# Shaping an antibody against a DUF4286 protein

Our starting design is an antibody Fv that sits across a largely helical face of a DUF4286 domain-containing protein from Planctomycetota. Every structure and binding effect here comes from computation, and none from measurement.

The target sequence: MGIDGLHLDPGDDRHRNTKCRIRRLMTYRYTVRAFFEHEGVADEWVRWLQEGHCREVLDGGARSAEILEIEDVENGFEVRYDFPDKAGFERYERTHAPSLREEGLARFPTERGITYERACGCVIHVEG

The starting heavy and light chains, each numbered sequentially: VH: QVQLVESGGGVVQPGRSLRLSCAASGFTFSKYDMHWVRQTPDRGLEWVAIISVVRDRQFYADSVKGRFTISRDNYKNTLYLQMNSLRAEDTAVYFCAREKFDYGTPDYIDYWGQGTLVTVSS VL: DIQMTQSPSTLSASVGDRVTITCRASQSIGSFLAWYQQKPGKAPKLLIYKASTLQTGVPSRFSGSGSGTEFTLTISGLQPDDFVTYYCLQSFNYRTFGQGTKVEIK

A model of the two together, with the target as the first chain:
């Protein structure tokens, strides 16, 4: 299937091509921010992401994972996961996220002085 | 196979400085968080400091903050503790300890050195 | 800071006895607890990590249990070499040792 052929209907190509192009252009970004009272716990969390958890999310369908230290926020970190589209993120949420979330919260519960923020959305424009 | 050997202990006067070393062998030193832990007969084991492999961050017990510095040299496989402004209450056996990171389990100290005695006495 | 209260401070027992040592945390620490044995003049030795996992090479007469705030180390069938001191260590936030439990011959 060339440009957008995953869900083509032979009788209605114009509408399906438009939706397929829109879906293919709409990377879906899942972002987790974490803020730590204890620098040592923050380092453990970052190492845990580096040593396996980011790989688990990639195995769940993300195309990339990026970890950053948030400027001007003491012990603030963000991990960004880009999925091919929203459907890919929804599959991840059904098939991988429950066990990964349980595992992550068992090791890094909020009682360790951690505040989590989560966001997700479509990437609607890239300038380069 | 894992070996941790402390050195540099001795008798010093209050207010002086001392530097402890811990020679590591039998493992990839640069991949492990490392600790100093001290012990006295009346107070038991007391955690002193950790140096993390993530960005080489250092964390200290309140009792030594500002006076002690933990550091490491990954080329020499050696951990250090610089102890400044020593006090009588710093008298203890100082252990070097390795902490294992296991994905999926809490971190834990799995190996200890035999310790080196520091005596702070006038 | 998370405080660890270990009890009893001293325990008298005979060879062959079953003994239990307790650590209590000042807040929930999940399973972030390890147990150490220390013979006089020697370094501490890891017995149990993650509250209940036996370290390789440690005899099966040692066992650990608990989660949250209450933890126990059990020694079933004490041997002569077991009459030494035991410490718990929390790793939930930084590190805190219990004050130790000395097991003595009755």
């Amino acid at each position: 299937m060339g440009i957008d052929g995953l869900h083509l209907d032979p009788g209605d190509d114009r509408h399906r091509n438009t939706k397929c192009r829109i879906r293919r252009l709409m990377t879906y970004r899942y972002t987790v921010r974490a803020f730590f009272e204890h620098e040592g716990v923050a380092d453990e969390w970052v190492r845990w992401l580096q040593e396996g958890h980011c790989r688990e999310v990639l195995d769940g369908g993300a195309r990339s994972a990026e970890i950053l230290e948030i400027e001007d926020v003491e012990n603030g970190f963000e991990v960004r996961y880009d999925f091919p589209d929203k459907a890919g993120f929804e599959r991840y949420e059904r098939t991988h996220a429950p066990s990964l979330r349980e595992e992550g919260l068992a090791r890094f519960p909020t009682e360790r002085g951690i505040t989590y923020e989560r966001a997700c959305g479509c990437v609607i424009h890239v300038e380069g | 196979q894992v070996q941790l050997v402390e050195s540099g202990g001795g008798v010093v006067q209050p207010g002086r400085s001392l530097r402890l070393s811990c020679a590591a062998s039998g493992f990839t030193f640069s991949k492990y968080d490392m600790h100093w832990v001290r012990q006295t007969p009346d107070r038991g084991l007391e955690w002193v400091a950790i140096i993390s492999v993530v960005r080489d961050r250092q964390f200290y017990a309140d009792s030594v903050k500002g006076r002690f510095t933990i550091s490491r040299d990954n080329y020499k496989n050696t951990l250090y503790l610089q102890m400044n402004s020593l006090r009588a209450e710093d008298t203890a056996v100082y252990f070097c300890a390795r902490e294992k990171f296991d994905y999926g389990t809490p971190d834990y100290i799995d190996y200890w050195g035999q310790g080196t005695l520091v005596t702070v006495s006038s | 800071d998370i405080q660890m209260t270990q009890s009893p401070s001293t325990l008298s027992a005979s060879v062959g006895d079953r003994v239990t040592i307790t650590c209590r945390a000042s807040q929930s620490i999940g399973s972030f607890l390890a147990w150490y044995q220390q013979k006089p003049g020697k370094a501490p030795k890891l017995l149990i990590y993650k509250a209940s996992t036996l370290q390789t090479g440690v005899p099966s007469r040692f066992s650990g249990s608990g989660s949250g705030t209450e933890f126990t180390l059990t020694i079933s069938g004490l041997q002569p070499d077991d009459f030494v001191t035991y410490y718990c260590l929390q790793s939930f936030n930084y590190r805190t040792f219990g004050q130790g439990t000395k097991v003595e011959i009755k």

Heavy-chain CDR-H1 and CDR-H2 gather around target Arg47, with CDR-H2 also meeting Glu39, Asp43 and Glu69. CDR-H3 lies between target Trp48 and Arg107, while the light chain reaches His38, Glu44 and Arg112. We call the best design so far the template, and each trial is built on it and compared with it.

## 1. Heavy-chain Lys31Ser/Tyr103Lys

Lys31 hydrogen-bonds through the backbone to target Arg47, and Tyr103 rests against target Trp48, Gly52 and His53.

The predicted effect is positive, and both edits enter the template. Ser31 keeps the backbone bond. Lys103 preserves the packing and adds salt bridges to target Glu56 and Glu103. Its long stem and charged tip probably suit this acid-edged surface, though the edits are not tested separately.

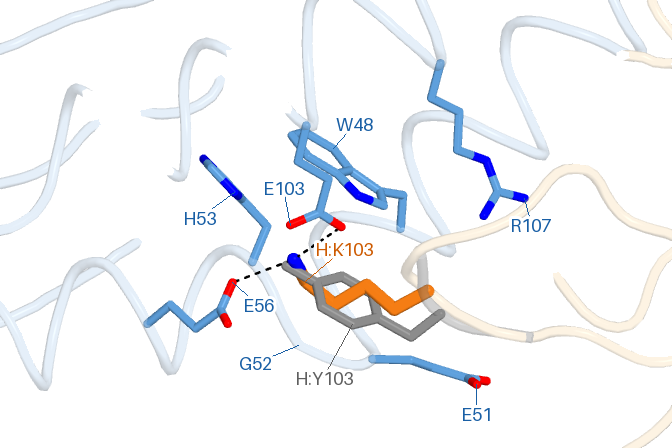
Heavy-chain Tyr103Lys near target Trp48, Glu56 and Glu103, with the old side chain gray, the new one orange and target residues blue. Only one of the repeated predictions is pictured each time, with dashes for its possible hydrogen bonds; the text counts only contacts that most of the models share.

## 2. Heavy-chain Asp33Asn/Gly104Ser

Asp33 forms a salt bridge with target Arg47, while Gly104 only grazes target Glu103 and Arg107.

Predicted binding is essentially unchanged, so the template stays. Asn33 hardly reaches Arg47, and Ser104 remains peripheral. The salt bridge appears dispensable here.

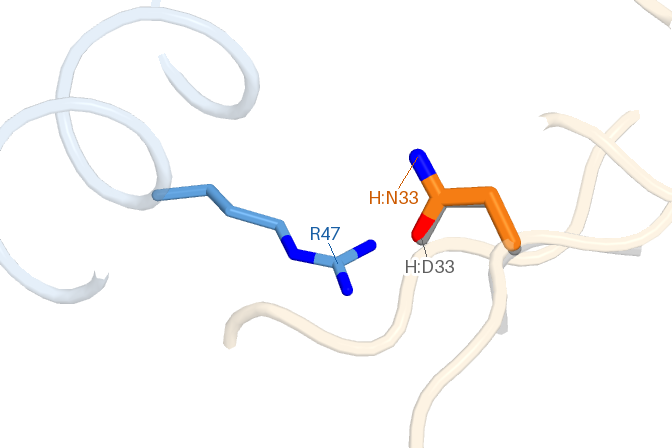
Heavy-chain Asp33Asn beside target Arg47.

## 3. Heavy-chain Val54Ile/Lys103Gly and light-chain Phe32Tyr

Val54 nestles against target Asp43, Val46 and Arg47. Lys103 bridges to target Glu56 and Glu103, and Phe32 lies against target Arg107 and Arg112.

This is a far poorer predicted binder, and we drop it. No reliable placement emerges, so there are no new contacts to read. Glycine necessarily gives up the lysine's salt bridges, but the added bulk at either other site could also matter.

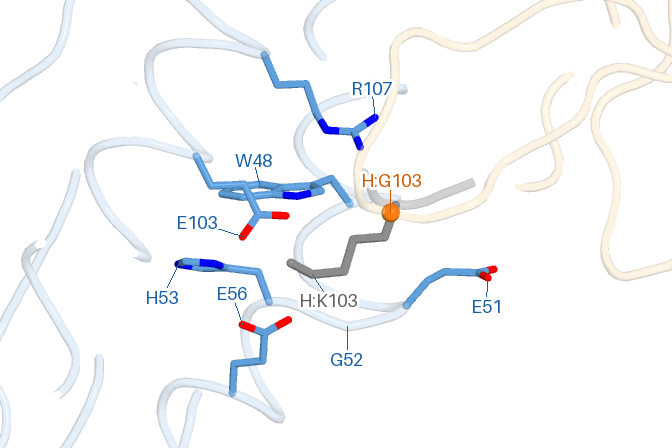
Heavy-chain Lys103Gly near target Trp48, Glu56 and Glu103.

## 4. Heavy-chain Phe101Glu/Lys103Phe

Phe101 sits among target Arg47, Trp48, Glu51 and Arg107, close to Lys103 and its acidic partners.

The predicted effect is negative, and the template stands. Glu101 loses the aromatic packing and approaches the like charge of target Glu51. Phe103 touches target Gly52 and Glu56 but cannot form salt bridges. Either change could contribute.

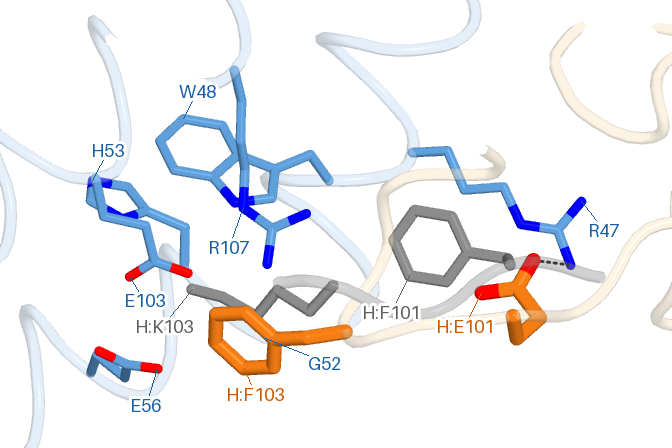
Heavy-chain Phe101Glu/Lys103Phe among target Arg47, Trp48, Glu56 and Arg107.

## 5. Heavy-chain Arg55Ala and light-chain Phe32Glu

Arg55 pairs with target Asp43 and Glu69 and leans on Phe77. Phe32 covers target Arg107 and Arg112.

Here the predicted effect is strongly negative, and neither edit is kept. The complex cannot be modelled with confidence. Alanine lacks arginine's reach and charge, and glutamate, although opposite in charge to the target arginines, may be a poor substitute for a flat ring.

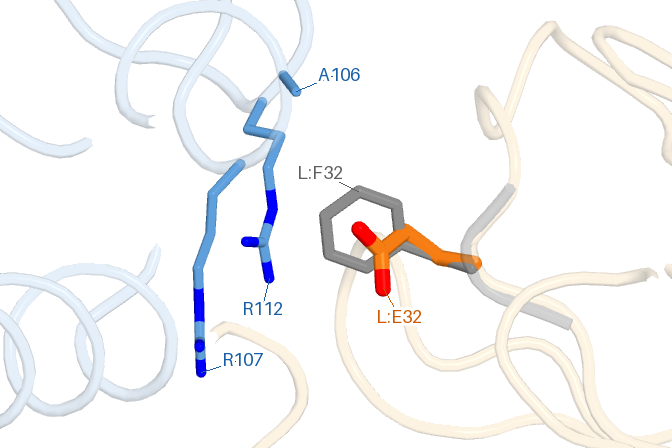
Light-chain Phe32Glu, laid onto the earlier design's pose, near target Ala106, Arg107 and Arg112.

## 6. Heavy-chain Tyr32Asp/Arg57Asp/Asp102Ser

Tyr32 brushes target Arg47, Arg57 makes a salt bridge with target Glu39, and Asp102 has a backbone hydrogen bond to target Arg107.

We get a poorer predicted binder and keep the template. Asp32 stays marginal and Ser102 retains the backbone bond, but Asp57 now faces target Glu39 and Asp43. Repulsion replacing attraction is the likeliest explanation.

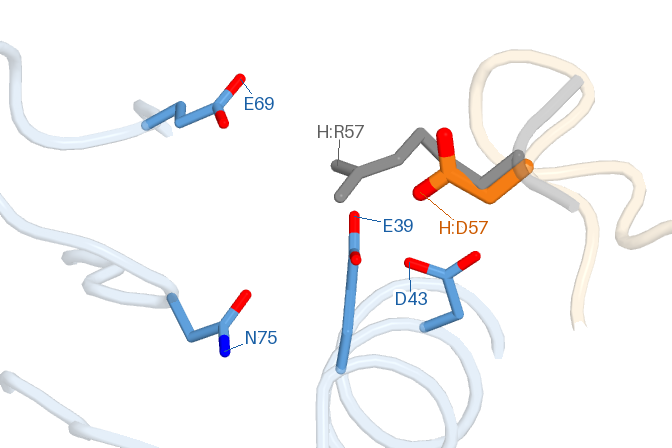
Heavy-chain Arg57Asp near target Glu39, Asp43 and Glu69.

## 7. Heavy-chain Phe59Tyr/Phe101Glu

In the template, Phe59 covers target Glu39, Gly40 and Asp43, and Phe101 lies against target Arg47, Trp48, Glu51 and Arg107.

The pair has a negative predicted effect and is set aside. Tyr59 gains hydrogen bonds to target Asp43 and the Glu39 backbone, and Glu101 even finds a salt bridge with Arg47. Yet Glu101 again sits near Glu51 without the ring's packing. New polar contacts seemingly fail to repay that cost.

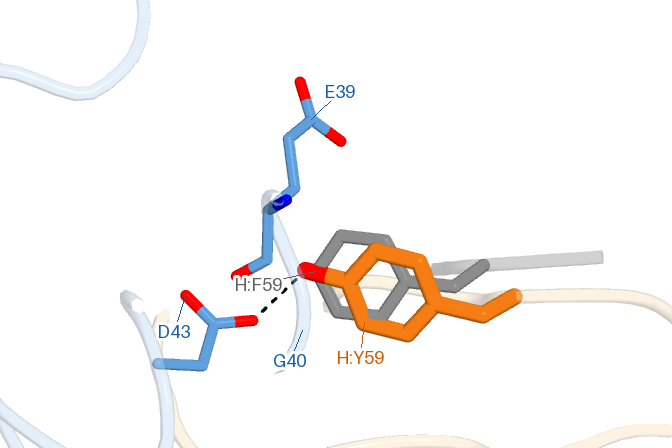
Heavy-chain Phe59Tyr beside target Glu39, Gly40 and Asp43.

## 8. Heavy-chain Lys103Pro/Thr105Ser

Lys103 stretches from target Trp48 to Glu56 and Glu103, while Thr105 makes a backbone hydrogen bond to target Arg107.

The variant is a poorer predicted binder, so we leave it. Ser105 keeps that bond, but Pro103 offers only a backbone bond to Trp48. The lost packing and charge pairing probably matter most.

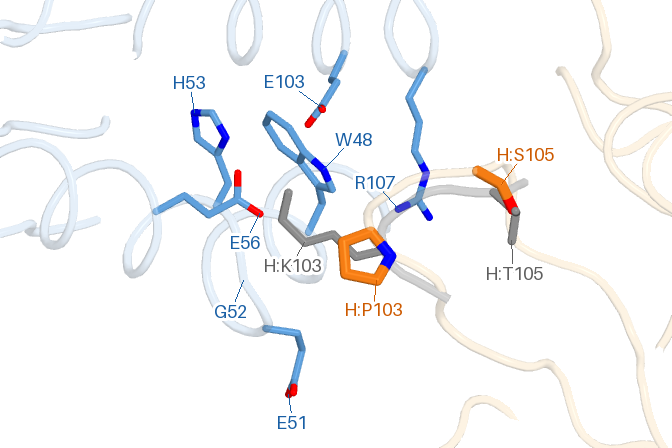
Heavy-chain Lys103Pro/Thr105Ser near target Trp48, Glu56, Glu103 and Arg107.

## 9. Heavy-chain Arg55Tyr/Lys103Tyr and light-chain Phe32Ser

Arg55 pairs with target Asp43 and Glu69, and Lys103 with target Glu56 and Glu103. Phe32 rests on target Arg107 and Arg112.

The predicted effect is sharply negative, and the template remains. The antibody finds no dependable position. Since the starting design docks with Tyr103, suspicion falls more on the other two edits.

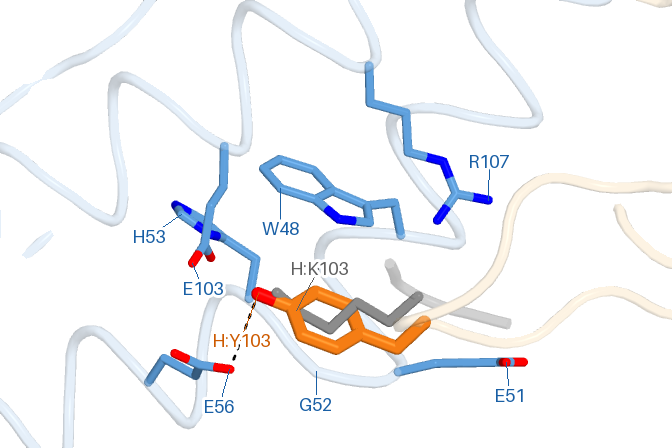
Heavy-chain Lys103Tyr near target Trp48, Gly52, His53 and Glu56.

## 10. Light-chain Phe32Ile/Arg95Gly

Phe32 spans target Arg107 and Arg112, and Arg95 forms a salt bridge with target Glu44.

This makes a much poorer predicted binder, which we discard. Ile32 reaches only Arg112, and Gly95 has no lasting contact. A branched side chain may cover the arginines less well than a ring, but the missing salt bridge could be just as responsible.

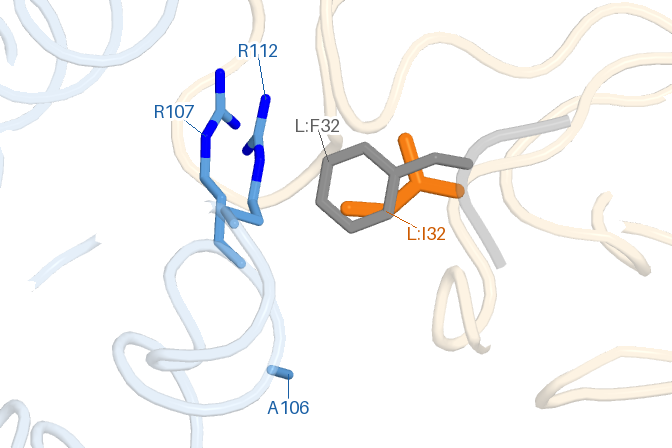
Light-chain Phe32Ile beside target Ala106, Arg107 and Arg112.

## 11. Heavy-chain Lys103Pro and light-chain Asn93Leu

Lys103 engages target Trp48, Glu56 and Glu103. Asn93 both touches and hydrogen-bonds to target His38.

The predicted effect is negative, and nothing carries forward. Pro103 only skims target Trp48 and Arg107, while Leu93 touches His38 without the hydrogen bond. Heavy-chain Ser52 also lets go of target Asp43. These polar losses plausibly add up.

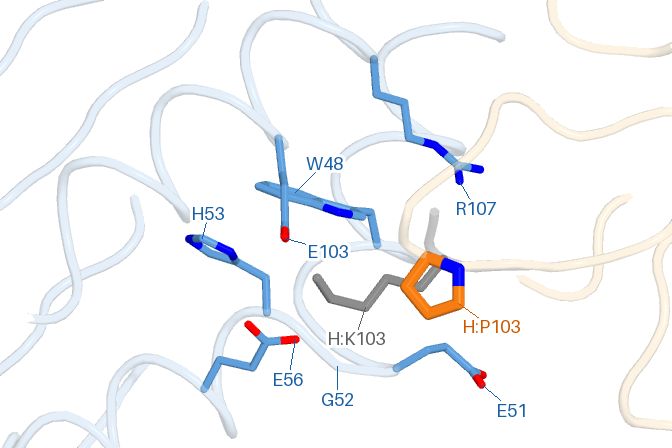
Heavy-chain Lys103Pro near target Trp48, Glu56, Glu103 and Arg107.

## 12. Heavy-chain Asp33Asn/Gly104Ser/Asp107Ser

Asp33 pairs with target Arg47, and Gly104 sits at the edge of the interface. Heavy-chain Asp107 bridges to target Arg107 but also lies near target Glu44.

The result is a better predicted binder, and all three edits join the template. Asn33 hydrogen-bonds to Arg47, Ser104 makes no stable contact, and Ser107 hydrogen-bonds to target Arg107. The first two edits were neutral together in trial 2, so Asp107Ser makes the difference in this background. Serine probably keeps a link to the arginine while relieving repulsion from Glu44.

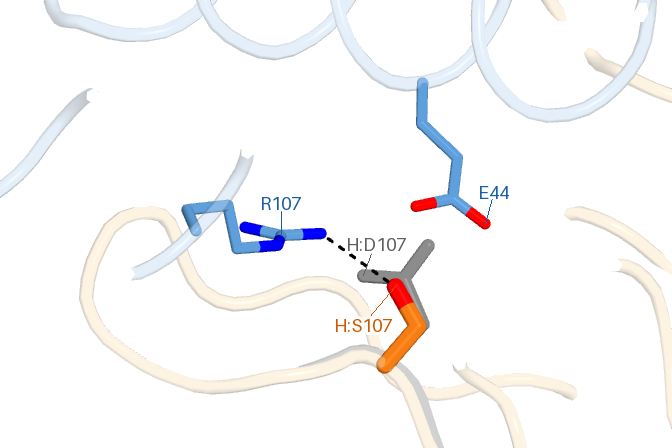
Heavy-chain Asp107Ser with target Glu44 and Arg107.

## 13. Light-chain Tyr94Phe/Arg95Ser

Tyr94 leans on target His38, and Arg95 pairs with target Glu44.

Together the edits have a negative predicted effect, so the template holds. Phe94 scarcely meets His38, and Ser95 has no consistent partner. As in trial 10, losing the Glu44 salt bridge is a plausible cause, though it is not isolated.

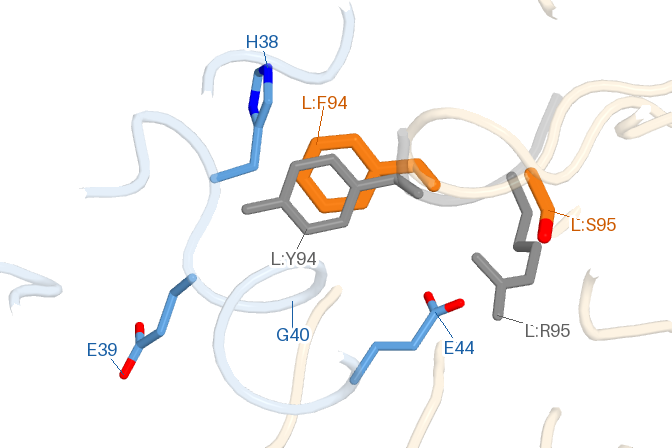
Light-chain Tyr94Phe/Arg95Ser near target His38, Gly40 and Glu44.

## 14. Heavy-chain Asp56Asn and light-chain Gly30Ser

Neither Asp56 nor Gly30 makes sustained contact with the target.

The predicted effect is positive, and both edits enter the template. The new residues also stay clear of the target, and some contacts elsewhere disappear, including the one between heavy-chain Phe101 and target Glu51. The contacts do not explain the gain. Removing a negative charge from a loop facing acidic residues might help, but that is conjecture.

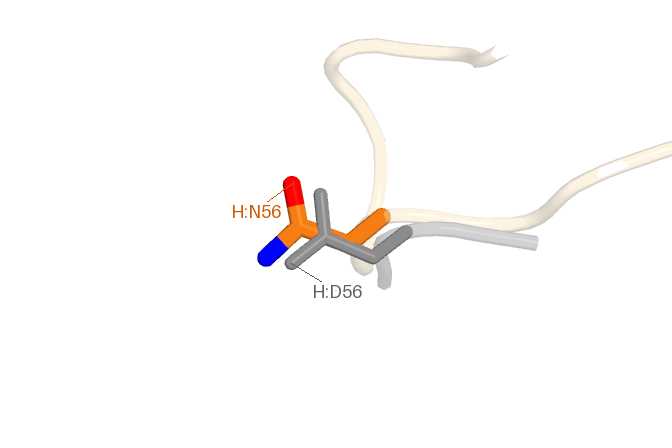
Heavy-chain Asp56Asn, with no target residue close enough to draw.

## 15. Heavy-chain Ser52Phe and light-chain Ser91Tyr

Ser52 hydrogen-bonds to target Asp43, and Ser91 has a backbone hydrogen bond to target Arg112.

We end up with a far poorer predicted binder and retain the template. Phe52 presses against target Gly40 and Asp43 without the hydrogen bond, and Tyr91 hardly contacts Arg112. Heavy-chain Lys103 also loses target Trp48 and Gly52, suggesting that the bulky rings disturb the wider fit.

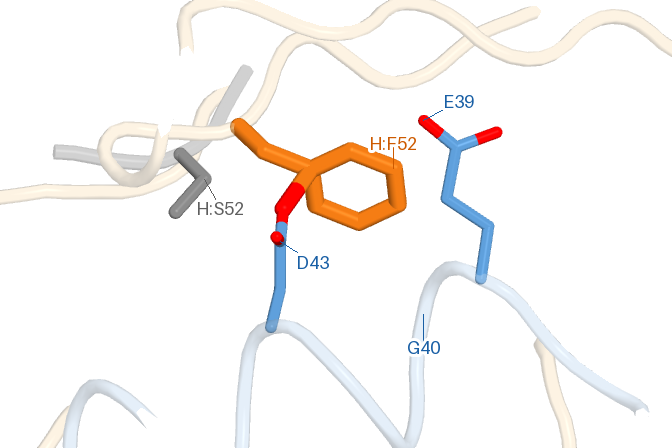
Heavy-chain Ser52Phe beside target Glu39, Gly40 and Asp43.

## The resulting design

The best design comes from trial 14. It carries heavy-chain Lys31Ser/Asp33Asn/Asp56Asn/Tyr103Lys/Gly104Ser/Asp107Ser and light-chain Gly30Ser. It is a far better predicted binder than the start, with a confidently modelled interface.

Its sequences: VH: QVQLVESGGGVVQPGRSLRLSCAASGFTFSSYNMHWVRQTPDRGLEWVAIISVVRNRQFYADSVKGRFTISRDNYKNTLYLQMNSLRAEDTAVYFCAREKFDKSTPSYIDYWGQGTLVTVSS VL: DIQMTQSPSTLSASVGDRVTITCRASQSISSFLAWYQQKPGKAPKLLIYKASTLQTGVPSRFSGSGSGTEFTLTISGLQPDDFVTYYCLQSFNYRTFGQGTKVEIK

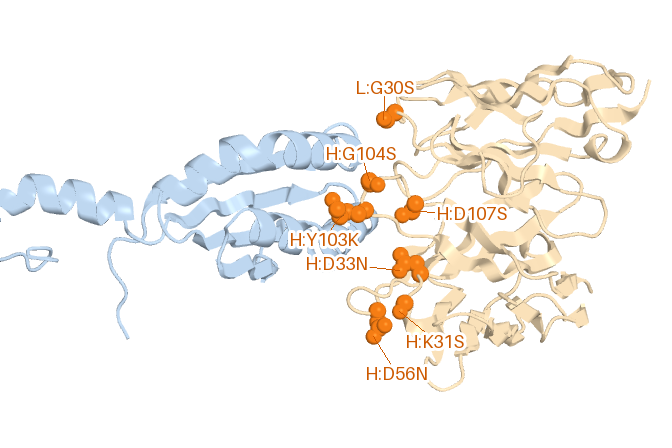
The final complex, with the target pale blue, the binder pale orange and side chains that differ from the start as orange spheres.

## What this target wants

The predictions favor positive charges facing the target's acids: heavy-chain Lys103 at Glu56 and Glu103, heavy-chain Arg55 at Glu69, heavy-chain Arg57 at Glu39, and light-chain Arg95 at Glu44. They favor phenylalanine at heavy-chain 101, against target Arg47 and Trp48, and at light-chain 32, against target Arg107 and Arg112. Small polar residues suit heavy-chain 52 and 107 and light-chain 91.

The predictions argue against acids at heavy-chain 57, 101 and 107, proline at heavy-chain 103, and large rings replacing the serines at heavy-chain 52 and light-chain 91. Most of these preferences are inferred from combined edits. The clearest single lesson is heavy-chain Ser107: where the target presents both charges close together, a neutral hydrogen bond can be predicted to serve better than a salt bridge.